The binder covered a patch of the mycothiol-dependent maleylpyruvate isomerase metal-binding domain-containing protein where helices present methionine, valine and histidine side chains. The surrounding surface, mostly loops, adds a tryptophan, a glycine–proline segment and several charged residues. All structures and outcomes described here were computed, and none was measured.

Target sequence: MTTVSVEDLARACKSVGDLLAEVRPEQWKAPTPCTEWNVREVVAHLVGMDLVFAAMIEGGPMPERGVDRLGDDPVGAYRSSSAALLAAFSGPGVLERSYRGPLGSATGAERLQIRLYDLLAHGWDLAQATQVPARLPEDVAERALAFAQAQLSSQSRTGRFAEPRPVEETAPAIDRLAGFLGRPVPPQL

Starting minibinder, 67 residues: LKFEFEGKEVKEIEEDLVKLFKENPVSEEEIEKLKKEERKWLKEKGEPASPEEIDWLFFYLEEKAKQ

Backbone model:
Amino acid sequence: MTTVSVEDLARACKSVGDLLAEVRPEQWKAPTPCTEWNVREVVAHLVGMDLVFAAMIEGGPMPERGVDRLGDDPVGAYRSSSAALLAAFSGPGVLERSYRGPLGSATGAERLQIRLYDLLAHGWDLAQATQVPARLPEDVAERALAFAQAQLSSQSRTGRFAEPRPVEETAPAIDRLAGFLGRPVPPQL
Amino acid sequence: LKFEFEGKEVKEIEEDLVKLFKENPVSEEEIEKLKKEERKWLKEKGEPASPEEIDWLFFYLEEKAKQ
Repeated sequence: MTTVSVEDLARACKSVGDLLAEVRPEQWKAPTPCTEWNVREVVAHLVGMDLVFAAMIEGGPMPERGVDRLGDDPVGAYRSSSAALLAAFSGPGVLERSYRGPLGSATGAERLQIRLYDLLAHGWDLAQATQVPARLPEDVAERALAFAQAQLSSQSRTGRFAEPRPVEETAPAIDRLAGFLGRPVPPQL
Repeated sequence: LKFEFEGKEVKEIEEDLVKLFKENPVSEEEIEKLKKEERKWLKEKGEPASPEEIDWLFFYLEEKAKQ
């Protein structure tokens, strides 16, 4: 049995940052599998959630809403927010400590796993929208899928995710994760 | 309970919500309605927030109101 670690999150963050560096300027307004959001809006969500999780861990105030955190450098904004997230999770005792949140208390390790499967799912969304090959780590995706299956099977999906969609069991773990979280995954060829 | 979002800055809306929560318990149904209105307002402002971000905002506001 393997557990999710800060290094797994760091690898996922790097993969997403590298993907974003390849997004062309005209693609930033392209639609994504998250039908409410274009590419830029997905990235703004990733940046916002990085800062929310960092604030939760560090005990600071929630980041102010309604501000444009991407500005003229969305890739730099993401790399900065993901670095802040990783620094927060790397603090002593964070993974074992309990943190209150809107759906109850969870350990830092559980919060890391929740952040991780959300990040990977949005990495998949961005890869679909931009056609930049996502090099999301498959071993990390496999562990994140297992956690999401356990968490969301034992808890209501209550407005957070659409119902799971079938994906071939032989498909890459990242595609199986995306399907489990309600994305329309193209058939394998 | 009704809040007017039009013409207000985001920080002013947050301060109004903290005050509301301090004055009386707000039902879960009313909280969900406020969450939907805040999300809609942010989308119209051009700074959309996910449902998850709004859940964290309201959790924070409720905690702040207890101080």

Each step changed the template, meaning the best design up to that point, and was compared with it.

## Step 1: P48G

Predicted binding to the target was reduced after P48G. The binder's Pro48, in the loop between helices 2 and 3, had rested against target Glu41, and the variant could not be placed on the target with confidence. Glycine removes both the proline ring and its restraint on the backbone, so the loop may have become too flexible. The change was dropped.

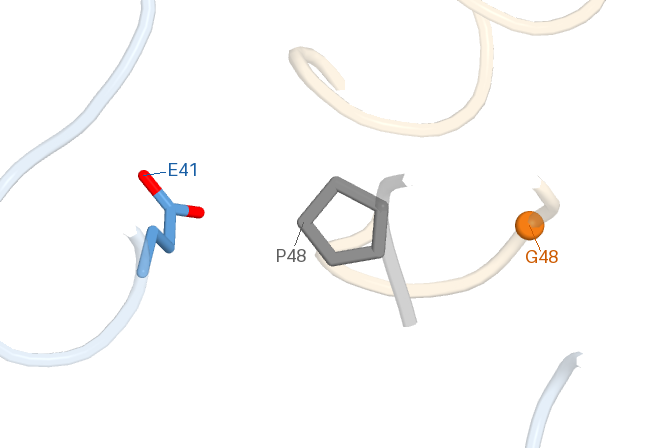
P48G laid onto the template's pose near target Glu41, with the old side chain in gray, the new residue in orange and the target in blue. Only one of the repeated predictions is pictured each time, with dashes for its possible hydrogen bonds; the text counts only contacts that most of the models share.

## Step 2: P51A

After P51A, the binder was predicted to hold the target more tightly than the template did. Neither residue at this helix 3 position made a steady target contact, so contacts did not explain the gain. Alanine favors helices and may have helped the start of helix 3 settle. The variant became the template.

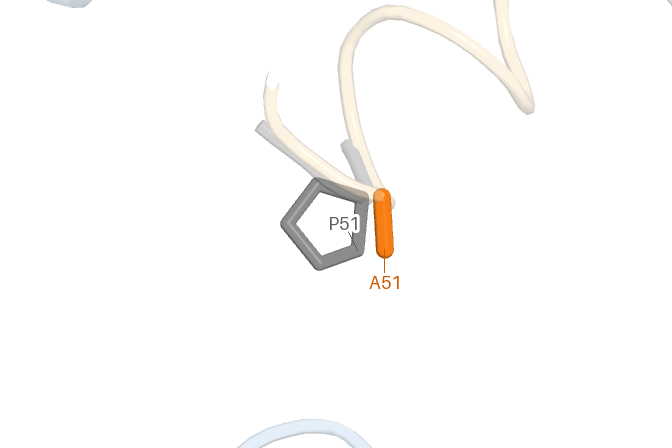
P51A, with no target residue near enough to be drawn.

## Step 3: F59K and E63D

When F59K and E63D were introduced, predicted binding declined sharply. On binder helix 3, Phe59 had lain across target Arg100, Gly101 and Pro102, while Glu63 formed a salt bridge with that arginine. The variant had no reliable placement. Lysine replaced a flat ring with a positive charge near an arginine, and aspartate shortened the acid's reach; either could have contributed. Both were discarded.

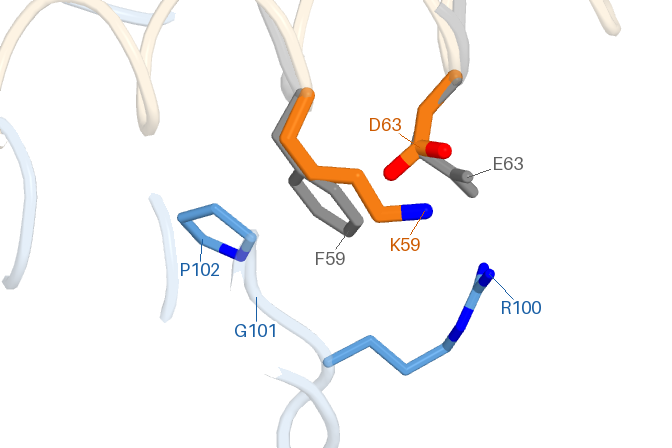
F59K and E63D laid onto the template's pose beside target Arg100, Gly101 and Pro102.

## Step 4: K43R

All told, the K43R variant was predicted to bind more weakly. Lys43, on binder helix 2, had hydrogen-bonded to the backbone of target Glu36 in the starting design but had no steady contact in this template. Arginine restored that bond, and binder Lys45 gained contact with target Gly66. These additions did not explain the loss, and lysine stayed.

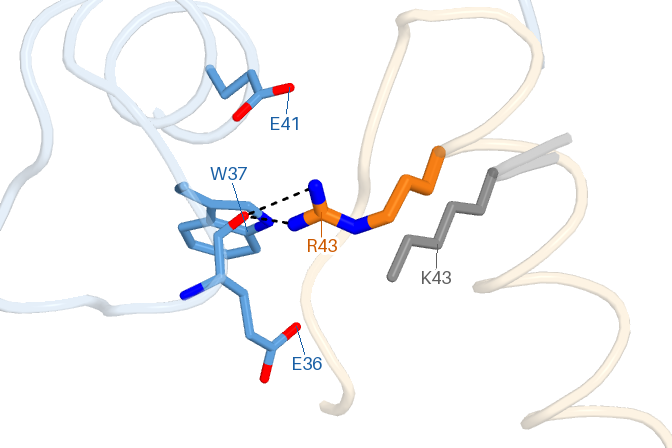
K43R with target Glu36, Trp37 and Glu41.

## Step 5: E14L and E52K

With E14L and E52K in the binder, computed binding went down steeply. Glu14, on binder helix 1, had only grazed target Arg65. Glu52, on binder helix 3, had packed against target Met49, close to the like charge of Asp118. Although lysine might seem a better neighbor for that aspartate, no dependable bound arrangement emerged. The two effects could not be separated, and neither change was kept.

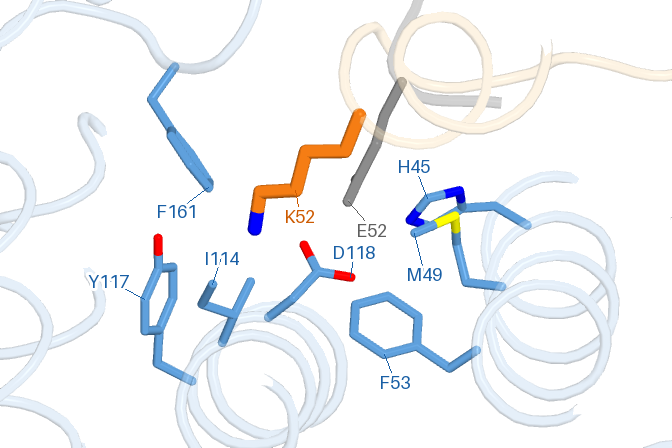
E52K among target residues including His45, Met49, Phe53 and Asp118.

## Step 6: L57Y

The predicted verdict on L57Y was neutral. Leucine and tyrosine at this helix 3 position both lay against target Arg65. The larger ring found no new partner, which may be why it brought no advantage. The template remained as it was.

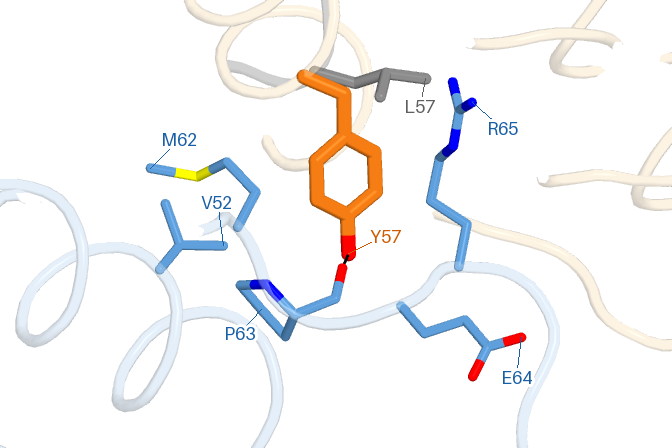
L57Y beside target Val52, Met62 and Arg65.

## Step 7: E52D

Modelled binding was greatly reduced after E52D. The shorter acid gave up its contact with target Met49 and formed a salt bridge with target Arg160, while binder Glu38 came against target Arg65. Since the charge was conserved, glutamate's extra length and its packing on the methionine may have mattered more than the new ion pair. Glutamate was retained.

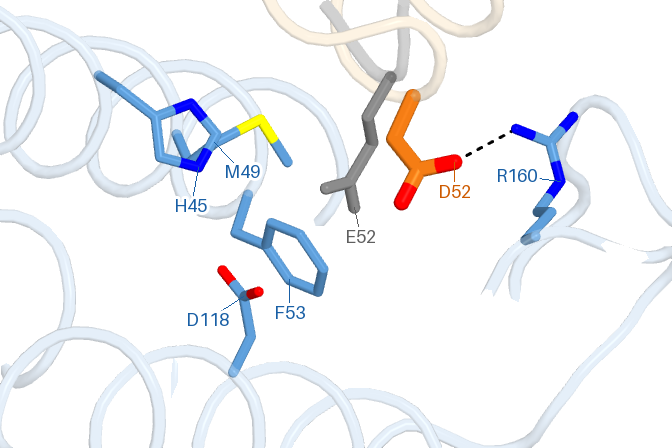
E52D with target Met49, Asp118 and Arg160.

## Step 8: E38Y and L57A

After E38Y and L57A, the binder was expected to grip the target more tightly than the template did. On binder helix 2, Glu38 had lacked a steady contact, and Tyr38 just brushed target Arg65. Binder Ala57 touched that arginine more lightly than leucine had. In the binder's loop, Pro48 gained a backbone hydrogen bond to target Trp37, and Glu47 lost contact with target Gly66. Redistributing bulk around the arginine may have let the loop reseat, though neither change could be credited alone. Both were carried forward.

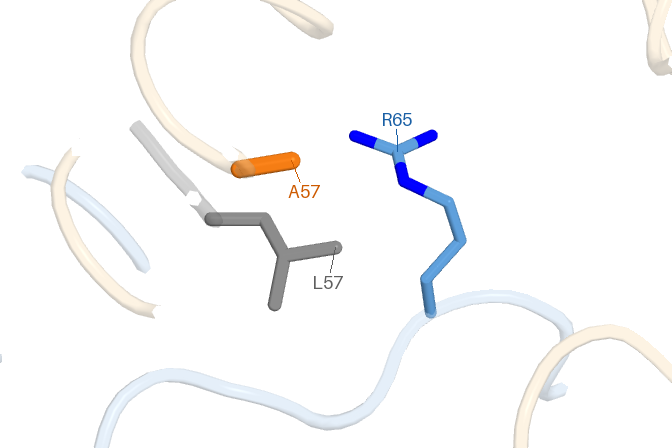
L57A next to target Arg65.

## Step 9: E52S and W56D

When E52S and W56D were introduced, predicted binding fell heavily. Trp56, on binder helix 3, had nestled among target Met49, Val52, Met56, Met62, Gly101 and Pro102, and binder Glu52 had also touched Met49. The variant's position on the target was uncertain. Aspartate is a poor match for such a nonpolar surface, and serine has little of glutamate's reach, so both may have cost packing. Neither was adopted.

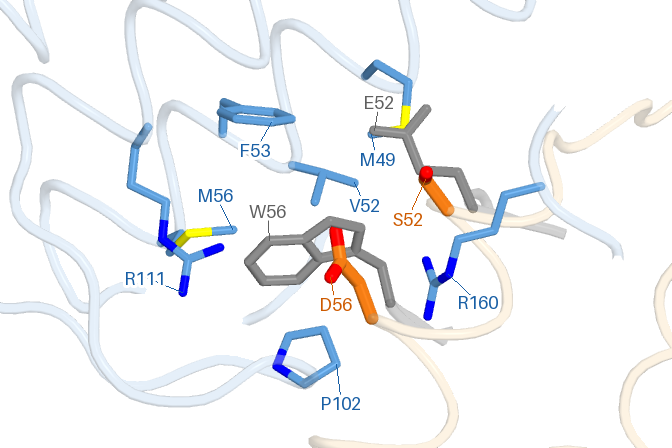
W56D and E52S with target Met49, Val52, Met56 and Pro102.

## Step 10: P48R and D55W

Overall, the variant with P48R and D55W was predicted to bind about as well as the template. Binder Arg48 kept proline's packing and backbone hydrogen bond with target Trp37 and added a salt bridge to Glu41. On helix 3, Asp55 had touched target Pro102 and paired with Arg160; tryptophan lost the ion pair but spread over target Pro102, Leu103, Gly159 and Arg160. Binder Glu47 also gained a salt bridge to target Arg65 and a hydrogen bond to the Gly66 backbone. Losing proline's rigidity or aspartate's charge may have offset these additions. The template was retained.

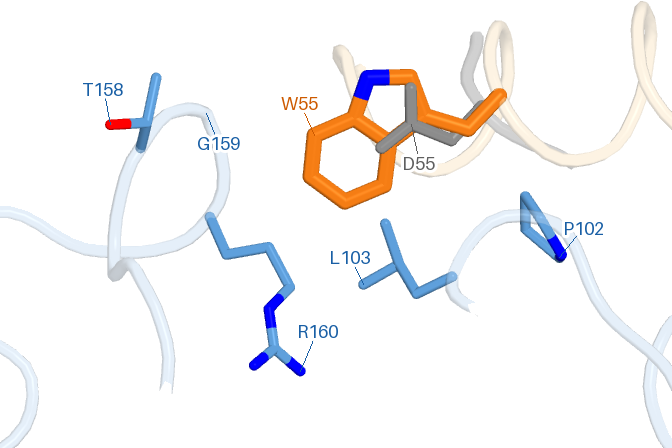
D55W against target Pro102, Leu103, Gly159 and Arg160.

## Step 11: E30D and A49L

With E30D and A49L in the binder, computed binding went up. Position 30, on helix 2, made no steady target contact with either acid. In the binder's loop, Ala49 had only skimmed target Glu36, Trp37 and Arg65, whereas leucine packed against Arg65. Binder Glu47 gained contact with that arginine and a hydrogen bond to the target's Gly66 backbone, and binder Pro48 met target Glu41. Leucine, which can lie along an arginine's aliphatic stem, was the likelier cause, but it was not tested alone. Both changes entered the template.

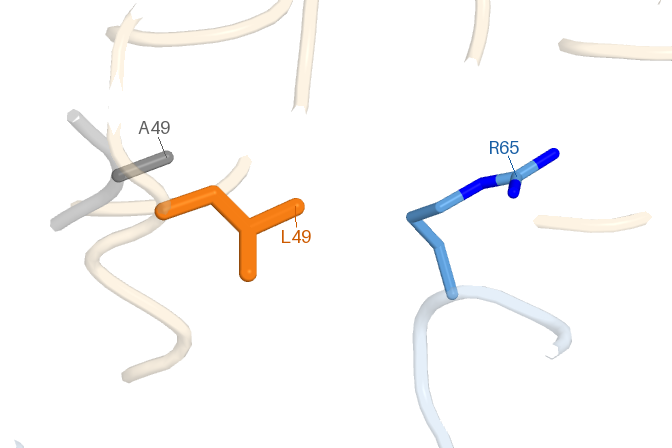
A49L beside target Arg65.

## Step 12: E9T and K43R

E9T with K43R came out neutral in the prediction. Binder position 9, in a loop, had no lasting target contact before or after. Binder Arg43 formed a salt bridge with target Glu36 that lysine had not made, yet, as in step 4, the added contact came with no benefit. Neither change was kept.

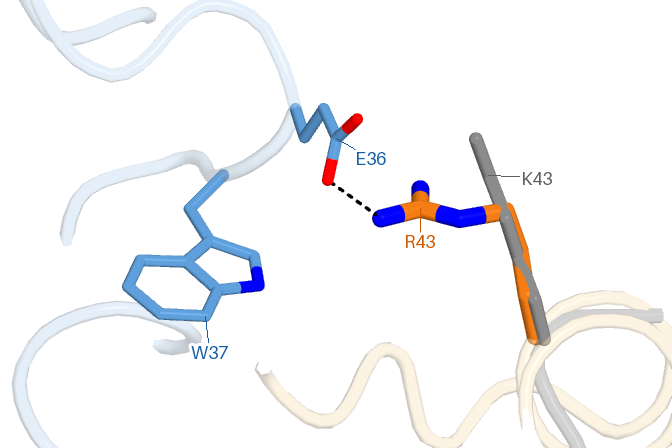
K43R near target Glu36 and Trp37.

## Step 13: V10I and A57L

Predicted binding was reduced after V10I and A57L. Val10, on binder helix 1, had rested on target Arg65, which isoleucine scarcely reached. Position 57 contacted that arginine as either alanine or leucine. The binder's Glu47 and Pro48 lost the contacts gained in step 11, and its Lys35 approached the like charge of target Arg160, although binder Glu14 and Lys43 picked up contacts with target Arg65 and Glu36, respectively. Extra bulk around Arg65 may have displaced the binder's loop. Both changes were dropped.

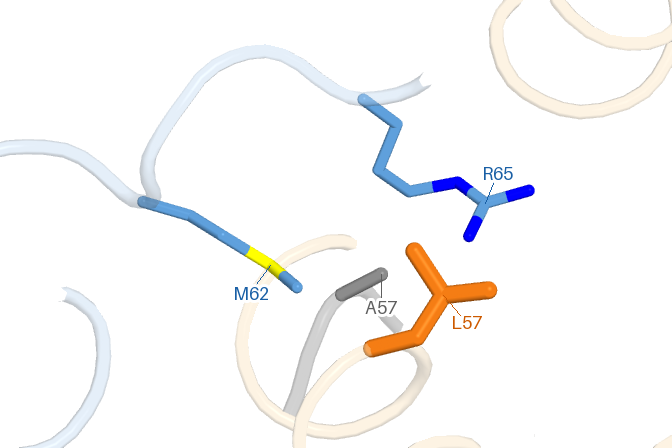
A57L with target Met62 and Arg65.

## Step 14: E62Q

After E62Q, the binder was modelled to hold the target about as tightly as the template did. Neither the acid nor the amide at this helix 3 position steadily engaged the target, consistent with its charge mattering little. The template kept glutamate.

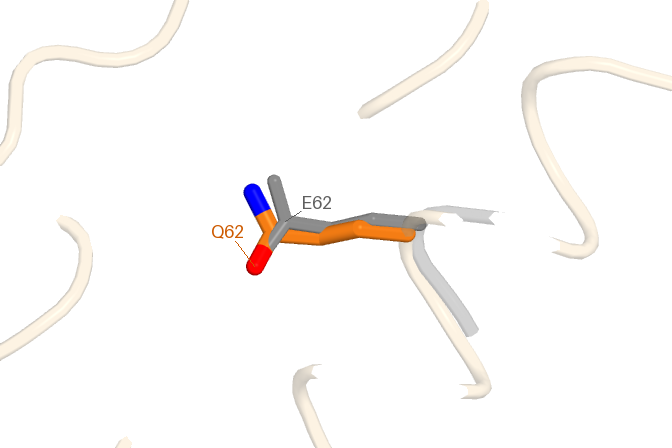
E62Q, with no target residue within drawing distance.

## Step 15: R39K

When R39K was introduced, predicted binding declined. Arg39, on binder helix 2, had formed a salt bridge with target Glu36, whereas lysine found no steady partner. Binder Glu47 also lost contact with target Arg65. Positive charge alone was apparently insufficient, perhaps because arginine reaches farther and offers more hydrogen bond donors. Arginine stayed.

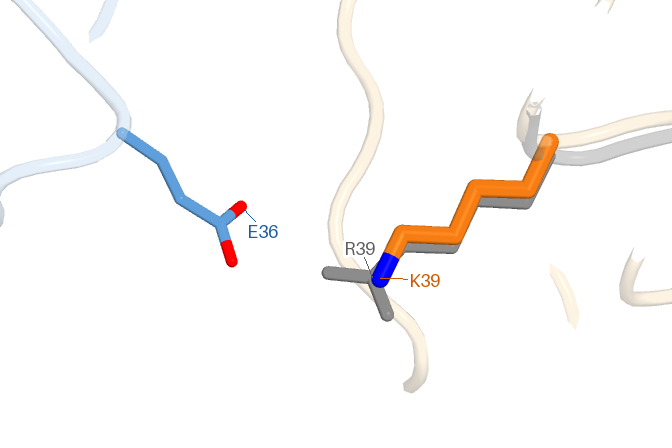
R39K with target Glu36.

## Step 16: E53Q and W56Y

Taken as a whole, the variant with E53Q and W56Y was predicted to bind far more weakly. On binder helix 3, Gln53 preserved glutamate's hydrogen bond to target His45 and its packing against His45 and Met49, and it added Trp37. Binder Tyr56 kept target Val52, Met56 and Pro102, lost Gly101, and gained Met49 and Phe53. The binder's Glu47 and Pro48 again lost the contacts from step 11. The local contacts did not readily explain so large a drop; the missing charge, the smaller ring or the shifted loop could each have contributed. Neither change was adopted.

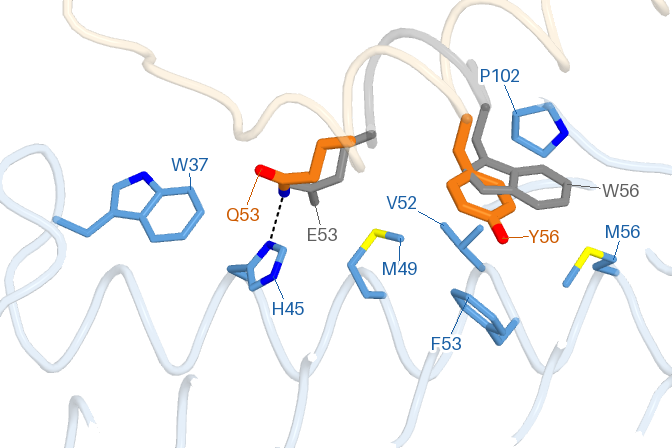
W56Y and E53Q among target Trp37, His45, Met49, Val52, Met56 and Pro102.

## Step 17: E52K and Y60I

With E52K and Y60I in the binder, computed binding went down by a wide margin. Binder Lys52 formed a salt bridge with target Asp118 but no longer packed against Met49. Farther along helix 3, Ile60 touched target Met62, as tyrosine had. Binder Glu47 lost its contacts with target Arg65 and Gly66, while binder Glu14 gained one with Arg65. As in step 7, a new ion pair seemed a poor exchange for the methionine contact, although Y60I may have shared responsibility. Both changes were discarded.

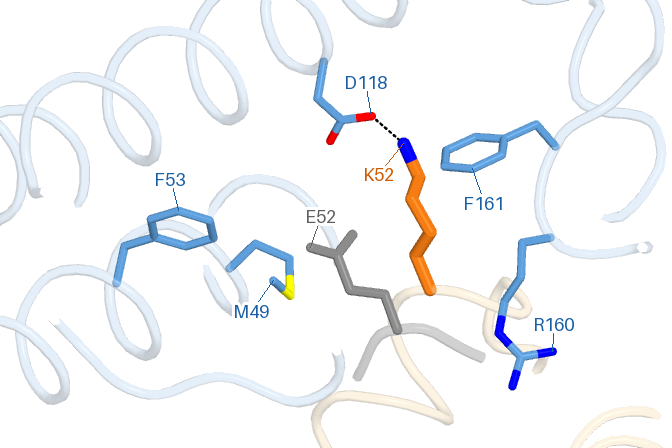
E52K with target Met49, Phe53, Asp118, Arg160 and Phe161.

## The final design and the target's preferences

The best design was the template from step 11, carrying E30D, E38Y, A49L, P51A and L57A. It was predicted to bind far better than the starting design, and its interface was modelled with confidence.

Final sequence: LKFEFEGKEVKEIEEDLVKLFKENPVSEEDIEKLKKEYRKWLKEKGEPLSAEEIDWAFFYLEEKAKQ

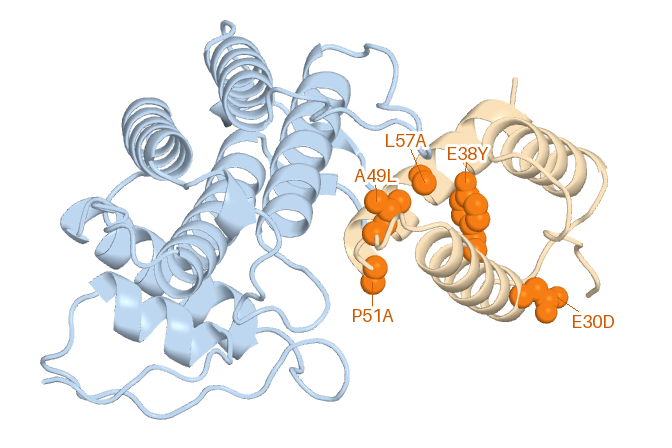
The final complex, with the target in pale blue, the binder in pale orange and the side chains that differ from the start as orange spheres.

The predictions favored keeping the central contacts of binder helix 3. These were a large aromatic, Trp56, on target Val52, Met56, Gly101 and Pro102; another ring, Phe59, on target Arg100 to Pro102; and Tyr60 on target Met62. Long acids accompanied them: binder Glu52 against target Met49, Glu53 bonded to target His45, and Glu63 paired with target Arg100. Every variant that altered this set fared much worse, though only position 52 was changed alone. There, glutamate was preferred despite the nearby target Asp118.

Around target Arg65, the favored combination was the binder's compact Val10 and Ala57 with Tyr38 and the nonpolar Leu49, each examined only in paired changes. The predictions also favored alanine over proline at binder position 51, proline over glycine at position 48 beside target Trp37 and Glu41, and arginine over lysine at position 39 opposite target Glu36. They argued against shortening the interface acids, replacing the aromatics with charged residues, or counting on extra salt bridges, which repeatedly appeared without improving predicted binding.